# Fitting a minibinder to an ASCH domain

An isoleucine sits between a glutamate and an aspartate on a helix of this target, an ASCH domain-containing protein from Alteromonadales. It offers a greasy foothold at an otherwise highly charged site, the subject of this series of mutants of a 73-residue minibinder. All structures here, and all gains, losses and ties, were estimated by computation rather than measured.

Target sequence: MKLYRGVSEQVPDGIQDNPYIVLPRQPRNSDQNVHEVADEWFAQDFKIRARSQTIFCSTDIEQAKEYSGDYGYLLEITIPDGKACTLIFSEEVNDFLEIEIDISDTKDEQQITNWLQSKAYQSVHKPDDLPKGFEGEVMLYCEQYEVRNI

Starting binder: QQELTPAEREARRQAELERLLAQMKELRKNFPDTPEGQELIKELERARRQVIGSSADDDDDQDDARRRRRQQQ

Predicted starting complex, target first:
Amino acid sequence: MKLYRGVSEQVPDGIQDNPYIVLPRQPRNSDQNVHEVADEWFAQDFKIRARSQTIFCSTDIEQAKEYSGDYGYLLEITIPDGKACTLIFSEEVNDFLEIEIDISDTKDEQQITNWLQSKAYQSVHKPDDLPKGFEGEVMLYCEQYEVRNI
Amino acid sequence: QQELTPAEREARRQAELERLLAQMKELRKNFPDTPEGQELIKELERARRQVIGSSADDDDDQDDARRRRRQQQ
């Protein structure tokens, strides 16, 4: 299963460090409270702060292209041989931002955690272990990944 | 015929994100569970992703820009 990522700034081909392991991401295009509550929920259930410490990817190349906008870049993402990773995803969620459509109050922690629980999030440790035919967002936890611009 | 400043472009981008979200929430509320309503929401979600991707900065770039500026000081 191939992973893709659309970005607004160029990333060189080759090995890249995950910068969010050391300096967790802050949200810019999503609700801060949803981000913080979800991060803690994933940390509790998956031992990974999936919103702040992962690289956002998609198995759907068209979804990834949408995130590159008019002037961005499209990356294929692979895991270097011998490096561990965890991939967090839901077959019920195409894009995490759906939570803001589905809940009525982003300040209501119970609505956020109920939504997360209802989506039956899963994890695997290899891209090839993703469900066959899965198309959607994948939150990639790794120390390093490999980039190929396409 | 003046081009927008970066701040004006960002304000318009954020307003468009808010408008798209409001439209999707209204569709979900008024037309749940129809194929036509679901397809319209998907089209608006695609538009929202394109607006997110049109930023000079994305979620990842804000943290990198702050780190680079501190290192230059």

That isoleucine is the target's I101. In the starting model, the binder's first helix lay against it, the second reached the target's E66, Y67 and L97, and an acidic loop ran past the target's R5, R25 and R28. Mutations always refer to the binder. Each mutant was compared with the template, the best design up to that point.

## 1. D60L+R66Y

With D60L+R66Y, the modelled interface was essentially unchanged. In the binder's loop, D60 had formed salt bridges with the target's R5 and R25 and a backbone hydrogen bond to its Y20; leucine only grazed target R28. Position 66, in the third helix, made no lasting contact with either side chain. The binder shifted, its D61 leaving target E9 and its K25 gaining a hydrogen bond to the backbone of target E100, which may have offset the losses. The template stayed.

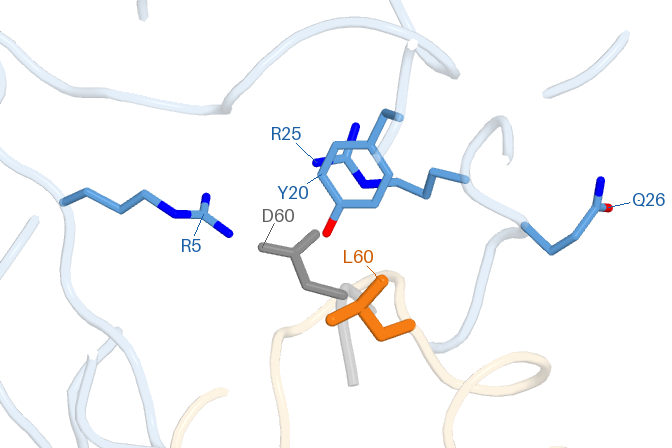
D60L, with the old side chain in gray, the new in orange and the target's R5, Y20, R25 and Q26 in blue. Throughout, dashed lines are the polar contacts of just the one model drawn; the description keeps to bonds found in a majority of the models.

## 2. R48I+A56D

R48I+A56D was predicted to weaken binding and was dropped. The binder's R48, in the second helix, had rested on target L97 and paired with target E100, a salt bridge isoleucine cannot make. Loop residue A56 had brushed the target's S8 and E9, where an added acid might be repelled. The mutant could not be placed reliably, so both explanations are tentative.

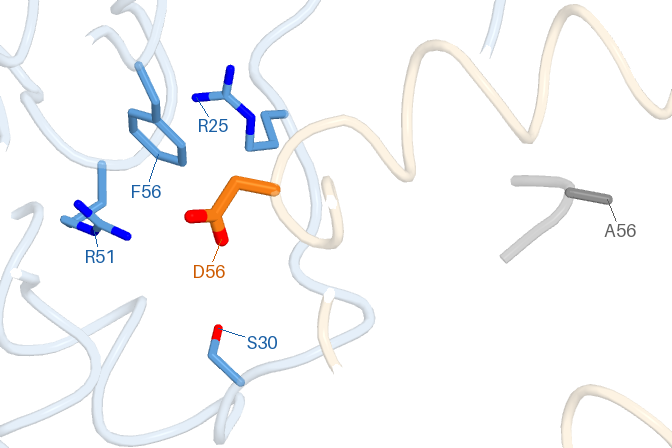
A56D laid onto the earlier design's pose, with target R25, S30, R51 and F56.

## 3. G53E+D63E

The modelled interface deteriorated with G53E+D63E. The binder's G53, at the end of the second helix, had skimmed the target's S8, Y67, S68 and G69, while D63 in the third helix had no regular partner. A glutamate may not fit where glycine came so close, though the mutant's uncertain placement left that unconfirmed.

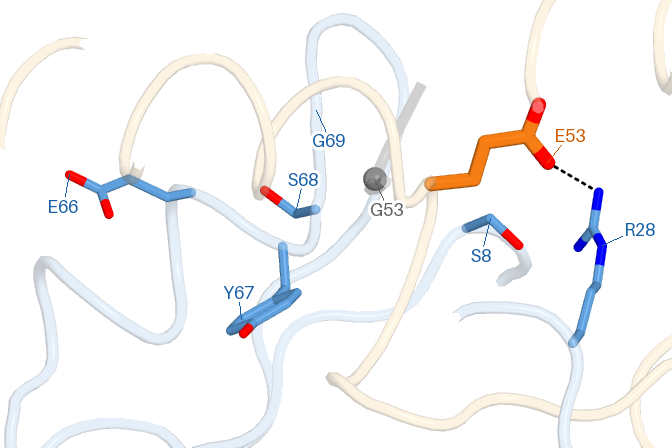
G53E with target S8, R28, E66, Y67, S68 and G69.

## 4. K25Y+R68K

Predicted binding weakened with K25Y+R68K. The binder's K25, in the first helix, had lain against target I101, whereas R68 in the third helix had no consistent contact. A rigid ring may suit this acid-flanked spot less well than a flexible, positive chain. No dependable binding position emerged, and the template was retained.

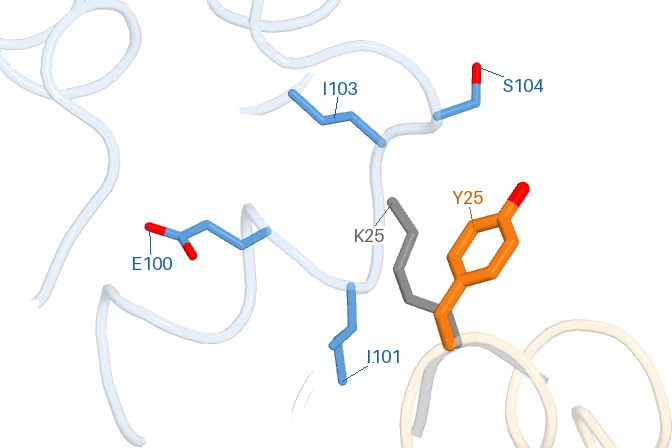
K25Y with target E100, I101, I103 and S104.

## 5. L21F+R49K

L21F+R49K made the modelled interface deteriorate, leaving the binder's position in doubt. Its L21, in the first helix, had nestled against the target's E100 and I101. Its R49, in the second, had lain along the target's Q63, E66 and Y67, with salt bridges to E66 and D95. Lysine keeps the charge but lacks arginine's broad, forked tip, and phenylalanine needs more room than leucine. Either could have been responsible.

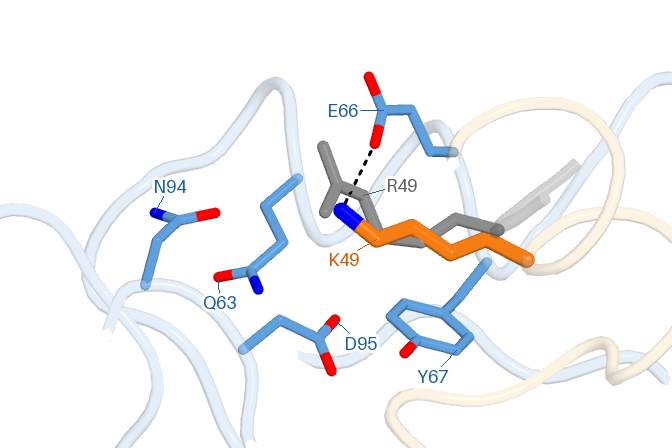
R49K with target Q63, E66, Y67, N94 and D95.

## 6. R49A+A56F

The pair R49A+A56F was predicted to weaken binding. Alanine removed the reach and charge with which the binder's R49 had engaged the target's E66 and D95. Phenylalanine added bulk at a loop position that had only just met target S8 and E9. Losing the arginine is a plausible cause, but with paired mutations and no trustworthy model of the complex, it remains an inference.

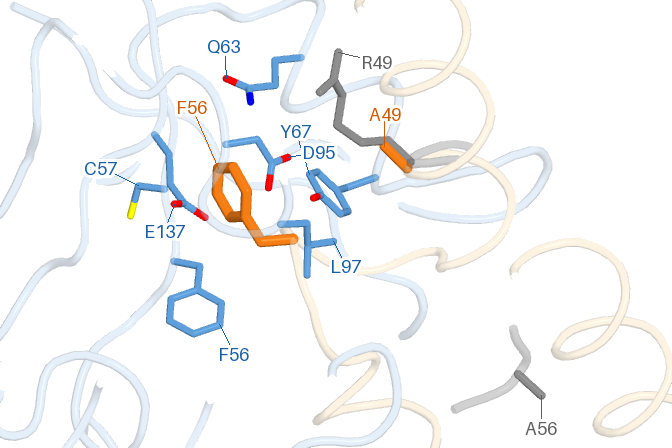
R49A+A56F laid onto the earlier design's pose, with target residues including F56, Q63, Y67, D95 and L97.

## 7. K25N+R28M

With K25N+R28M, the modelled interface deteriorated sharply. The binder's K25 and R28, about a turn apart on the first helix, had both pressed on target I101, and R28 had formed a salt bridge with target D102. The mutant's placement was unresolved, but stripping both positive charges from beside an acidic stretch probably cost it dearly. The starting design remained the template.

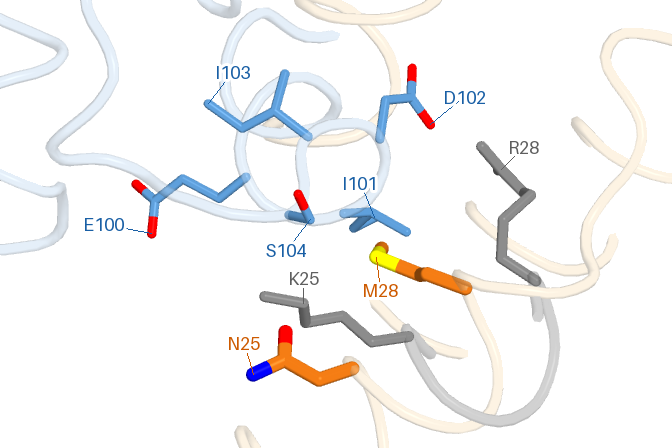
K25N+R28M laid onto the earlier design's pose, with target E100, I101, D102, I103 and S104.

## 8. D63A

D63A left predicted binding about where it was. Neither aspartate nor alanine at this third-helix position held on to the target, so there was apparently little to lose, although the binder moved. The mutation was not kept.

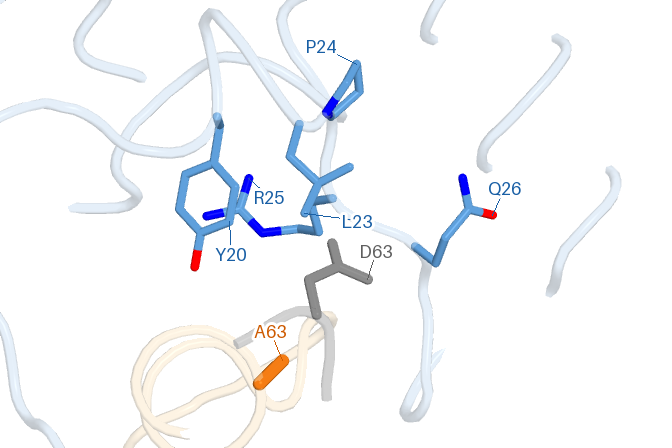
D63A with target Y20, L23, P24, R25 and Q26.

## 9. S54N+D59P

The modelled interface improved with S54N+D59P, both in the binder's loop. S54 had lacked a stable contact, but asparagine settled against the target's G69 and D70, hydrogen bonding to both the backbone and side chain of D70. Proline gave up D59's hydrogen bond to the backbone of target R28 and found no new partner.

As the binder repositioned, its K25 bonded to the backbone of target E100 and its D61 left target E9. The asparagine looks like the more direct contributor, though proline may have helped by stiffening the loop. Both mutations entered the template.

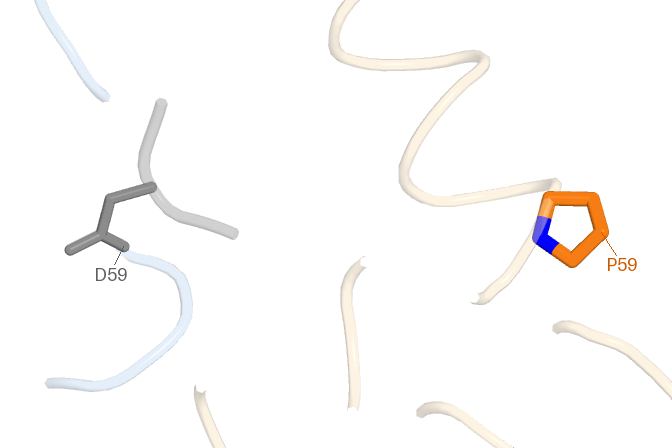
D59P, with the old binder laid onto the new pose and no target residue close enough to draw.

## 10. L17I

L17I was predicted to weaken binding. In the first helix, leucine had made only glancing contact with target N29. Isoleucine sat more firmly against it, and the binder's Q14 gained a hydrogen bond to N29 as the complex shifted. These added contacts do not explain the loss; isoleucine's branch near the backbone may simply suit this helix less well. Leucine stayed.

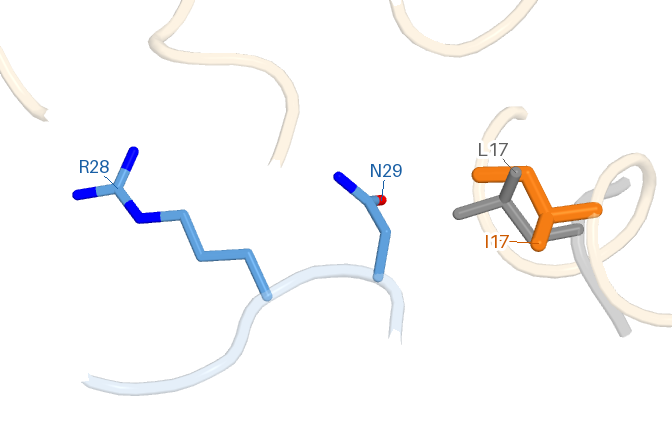
L17I with target R28 and N29.

## 11. R68K

The modelled interface held steady with R68K, which was not adopted. The binder moved, but neither side chain engaged the target from this spot in the third helix. That points toward K25Y as the trouble in mutant 4, although the template had since changed.

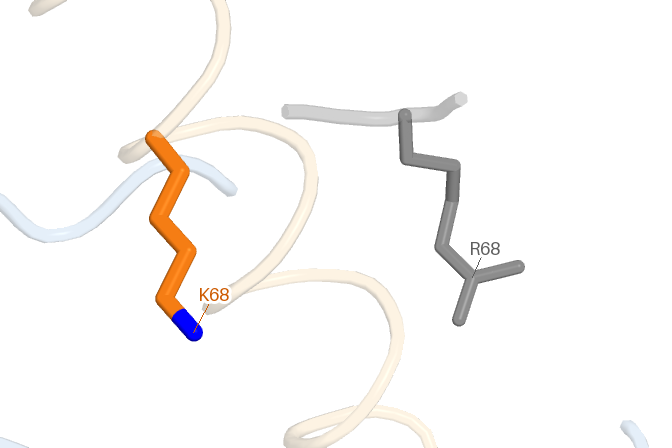
R68K, with the old binder laid onto the new pose and no target residue within drawing range.

## 12. L17H+Q71Y

L17H+Q71Y was predicted to weaken binding substantially. The binder's L17 had lightly touched target N29, and Q71, late in the third helix, had rested on target L23. Both became rings, and no convincing arrangement of the complex was found. Position 17 may be particular about shape, as L17I hinted, but the tyrosine could also be to blame. Neither was carried forward.

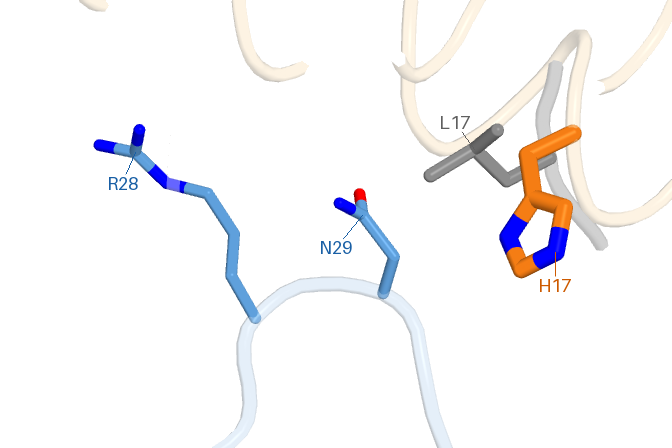
L17H with target R28 and N29.

## 13. R48H

R48H improved the modelled interface and joined the template. By this stage, the binder's R48 lay on target L97 and hydrogen bonded to the backbone of target N29, its original salt bridge gone. Histidine kept only the L97 contact, and the binder shifted. The contacts alone do not account for the gain. A compact, flat ring may fit against the leucine better than a long, charged chain.

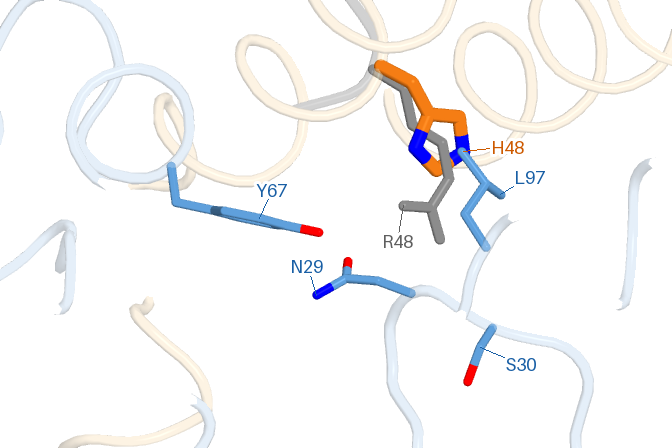
R48H with target N29, S30, Y67 and L97.

## 14. R66Q

Predicted binding was much the same with R66Q. The binder's R66, in the third helix, had come to lie near target R28, putting like charges together. Glutamine removed that pairing and made no contact of its own as the binder resettled. The repulsion was presumably minor, and the template kept its arginine.

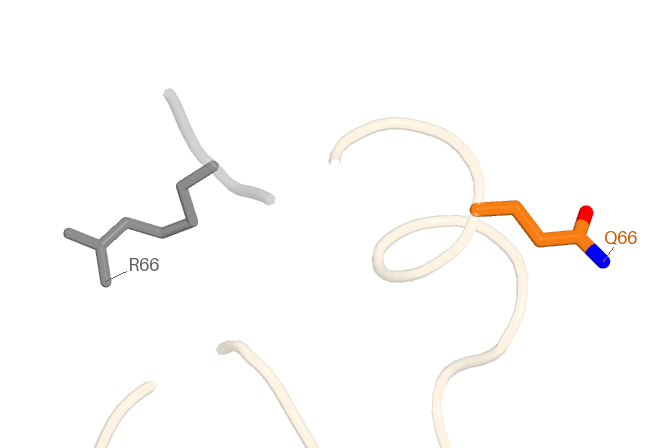
R66Q, with the old binder laid onto the new pose and no target residue near enough to show.

## 15. D63A

On the updated template, D63A made no clear difference to the modelled interface. The binder's aspartate now grazed target Y20, and alanine lost that touch. In the accompanying shift, binder N54 also lost its hydrogen bond to the side chain of target D70, apparently at little cost. The template was unchanged.

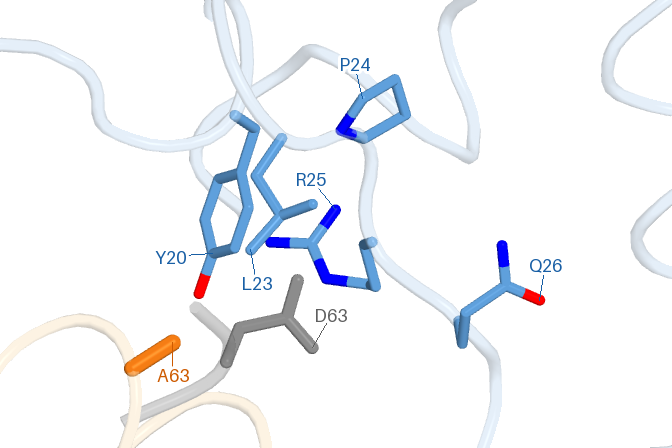
D63A beside target Y20, L23, P24, R25 and Q26.

## 16. N54D

N54D caused the modelled interface to deteriorate. The binder's loop asparagine had fitted against the target's G69 and D70 and hydrogen bonded to D70. Aspartate has almost the same shape, but its side chain cannot donate a hydrogen bond, and it set a negative charge beside D70's own. The binder shifted and those contacts vanished. This supported a real role for asparagine, which was retained.

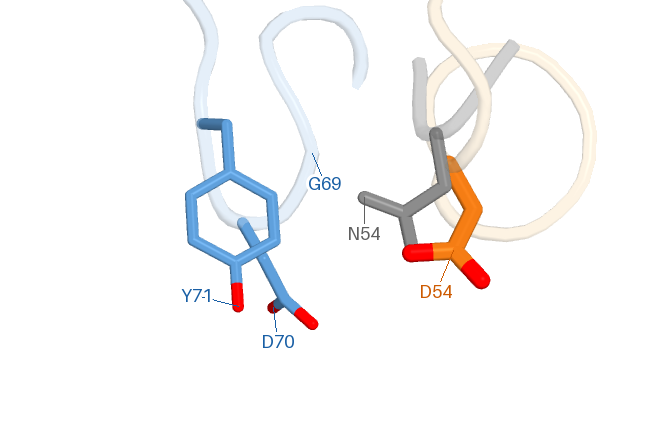
N54D with target G69, D70 and Y71.

## 17. K25R+Q50R

K25R+Q50R was predicted to strengthen binding. In the first helix, K25 had lain on target I101 and hydrogen bonded to the backbone of target E100 and I103. After a shift of the binder, arginine preserved all this and also reached the backbone of target S104, as suits a tip that donates bonds in several directions.

In the second helix, Q50 had only skirted the target's E66, G69 and D70, whereas arginine leaned on E66, bringing positive charge to an acidic patch. Either or both may have helped, and they entered the template together.

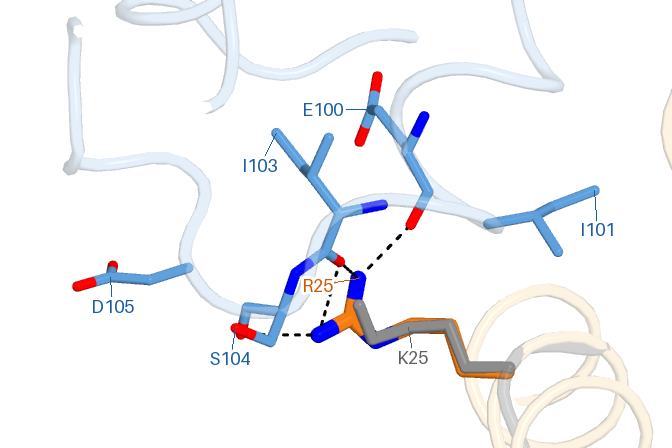
K25R with target E100, I101, I103, S104 and D105.

## 18. A7E

With A7E, the modelled interface neither improved nor deteriorated appreciably. This position, early in the first helix, had no sustained target contact before or after. Elsewhere, binder R50 gained a salt bridge with target D70, without an evident benefit. A7E was set aside.

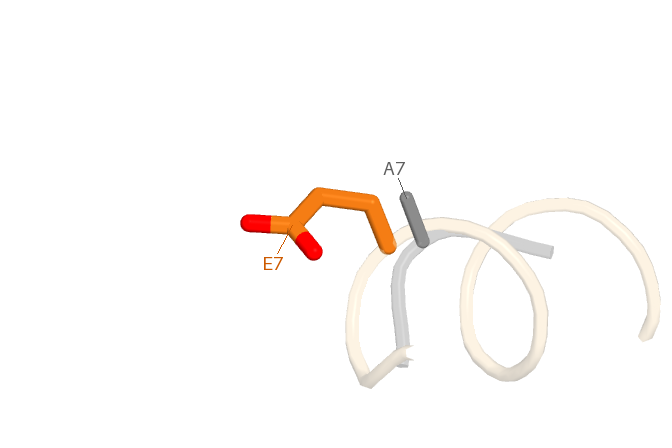
A7E, with no target residue close enough to draw.

## 19. A7E+Q62P

A7E+Q62P had a neutral effect on predicted binding. Position 7 again stayed clear of the target. In the binder's loop, Q62 had brushed the target's R5 and Y20, which proline did not. The binder shifted and its D58 lost a salt bridge with target R28, suggesting that this pairing was dispensable. The template stood.

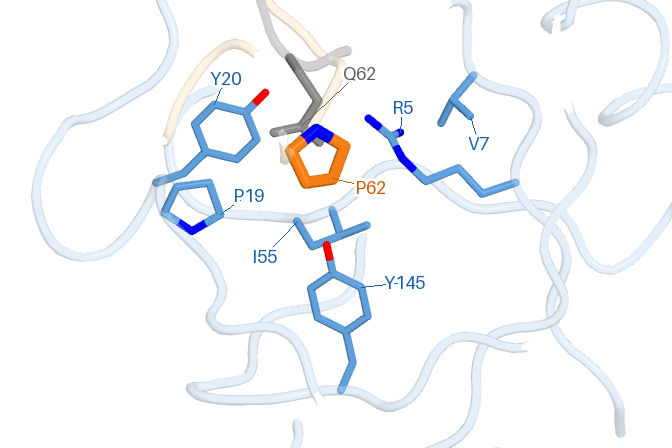
Q62P, with the old binder laid onto the new pose, and target residues including R5, V7, P19 and Y20.

## What the predictions favor

The best design was mutant 17, carrying K25R+R48H+Q50R+S54N+D59P. Its interface was modelled with confidence, and it was predicted to bind far more strongly than the starting design.

Final binder: QQELTPAEREARRQAELERLLAQMRELRKNFPDTPEGQELIKELERAHRRVIGNSADDPDDQDDARRRRRQQQ

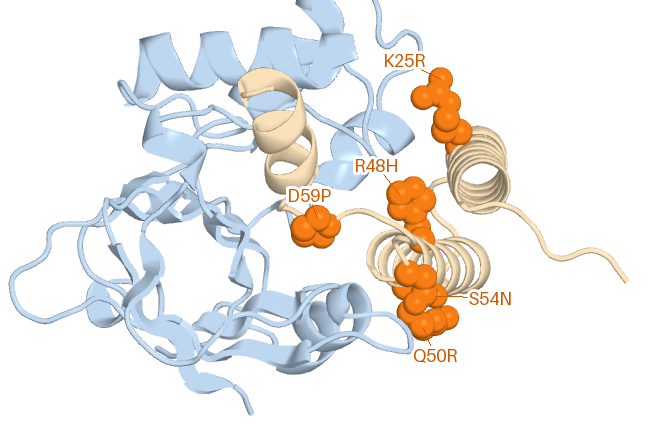
The whole final complex, with the target pale blue, the binder pale orange and side chains that differ from the start as orange spheres.

Around the target's I101, the predictions favor greasy packing edged with long, positive side chains. Binder L21 and M24 supplied the packing, while binder R25 bonded to the target's backbone and binder R28 paired with target D102.

The second helix carried the other main patch. Here the models favor arginine at binder position 49, spanning target E66 and D95, with R46 and R50 also against E66. They prefer histidine at 48, on target L97, and a neutral hydrogen bond donor, asparagine, at 54 beside target D70. Binder L17 and I52 lay against target N29, with I52 also on target Y67. Acidic loop residues met the target's R5 and R28, but individual salt bridges there seemed expendable, and binder positions 7, 63, 66 and 68 tolerated at least some substitutions.

The clearest things to avoid, both predicted to weaken binding on their own, are aspartate at binder position 54 and isoleucine at 17. Paired mutations also argue, less directly, against replacing R49, enlarging L21, G53 or A56, or removing the positive charges at binder positions 25 and 28.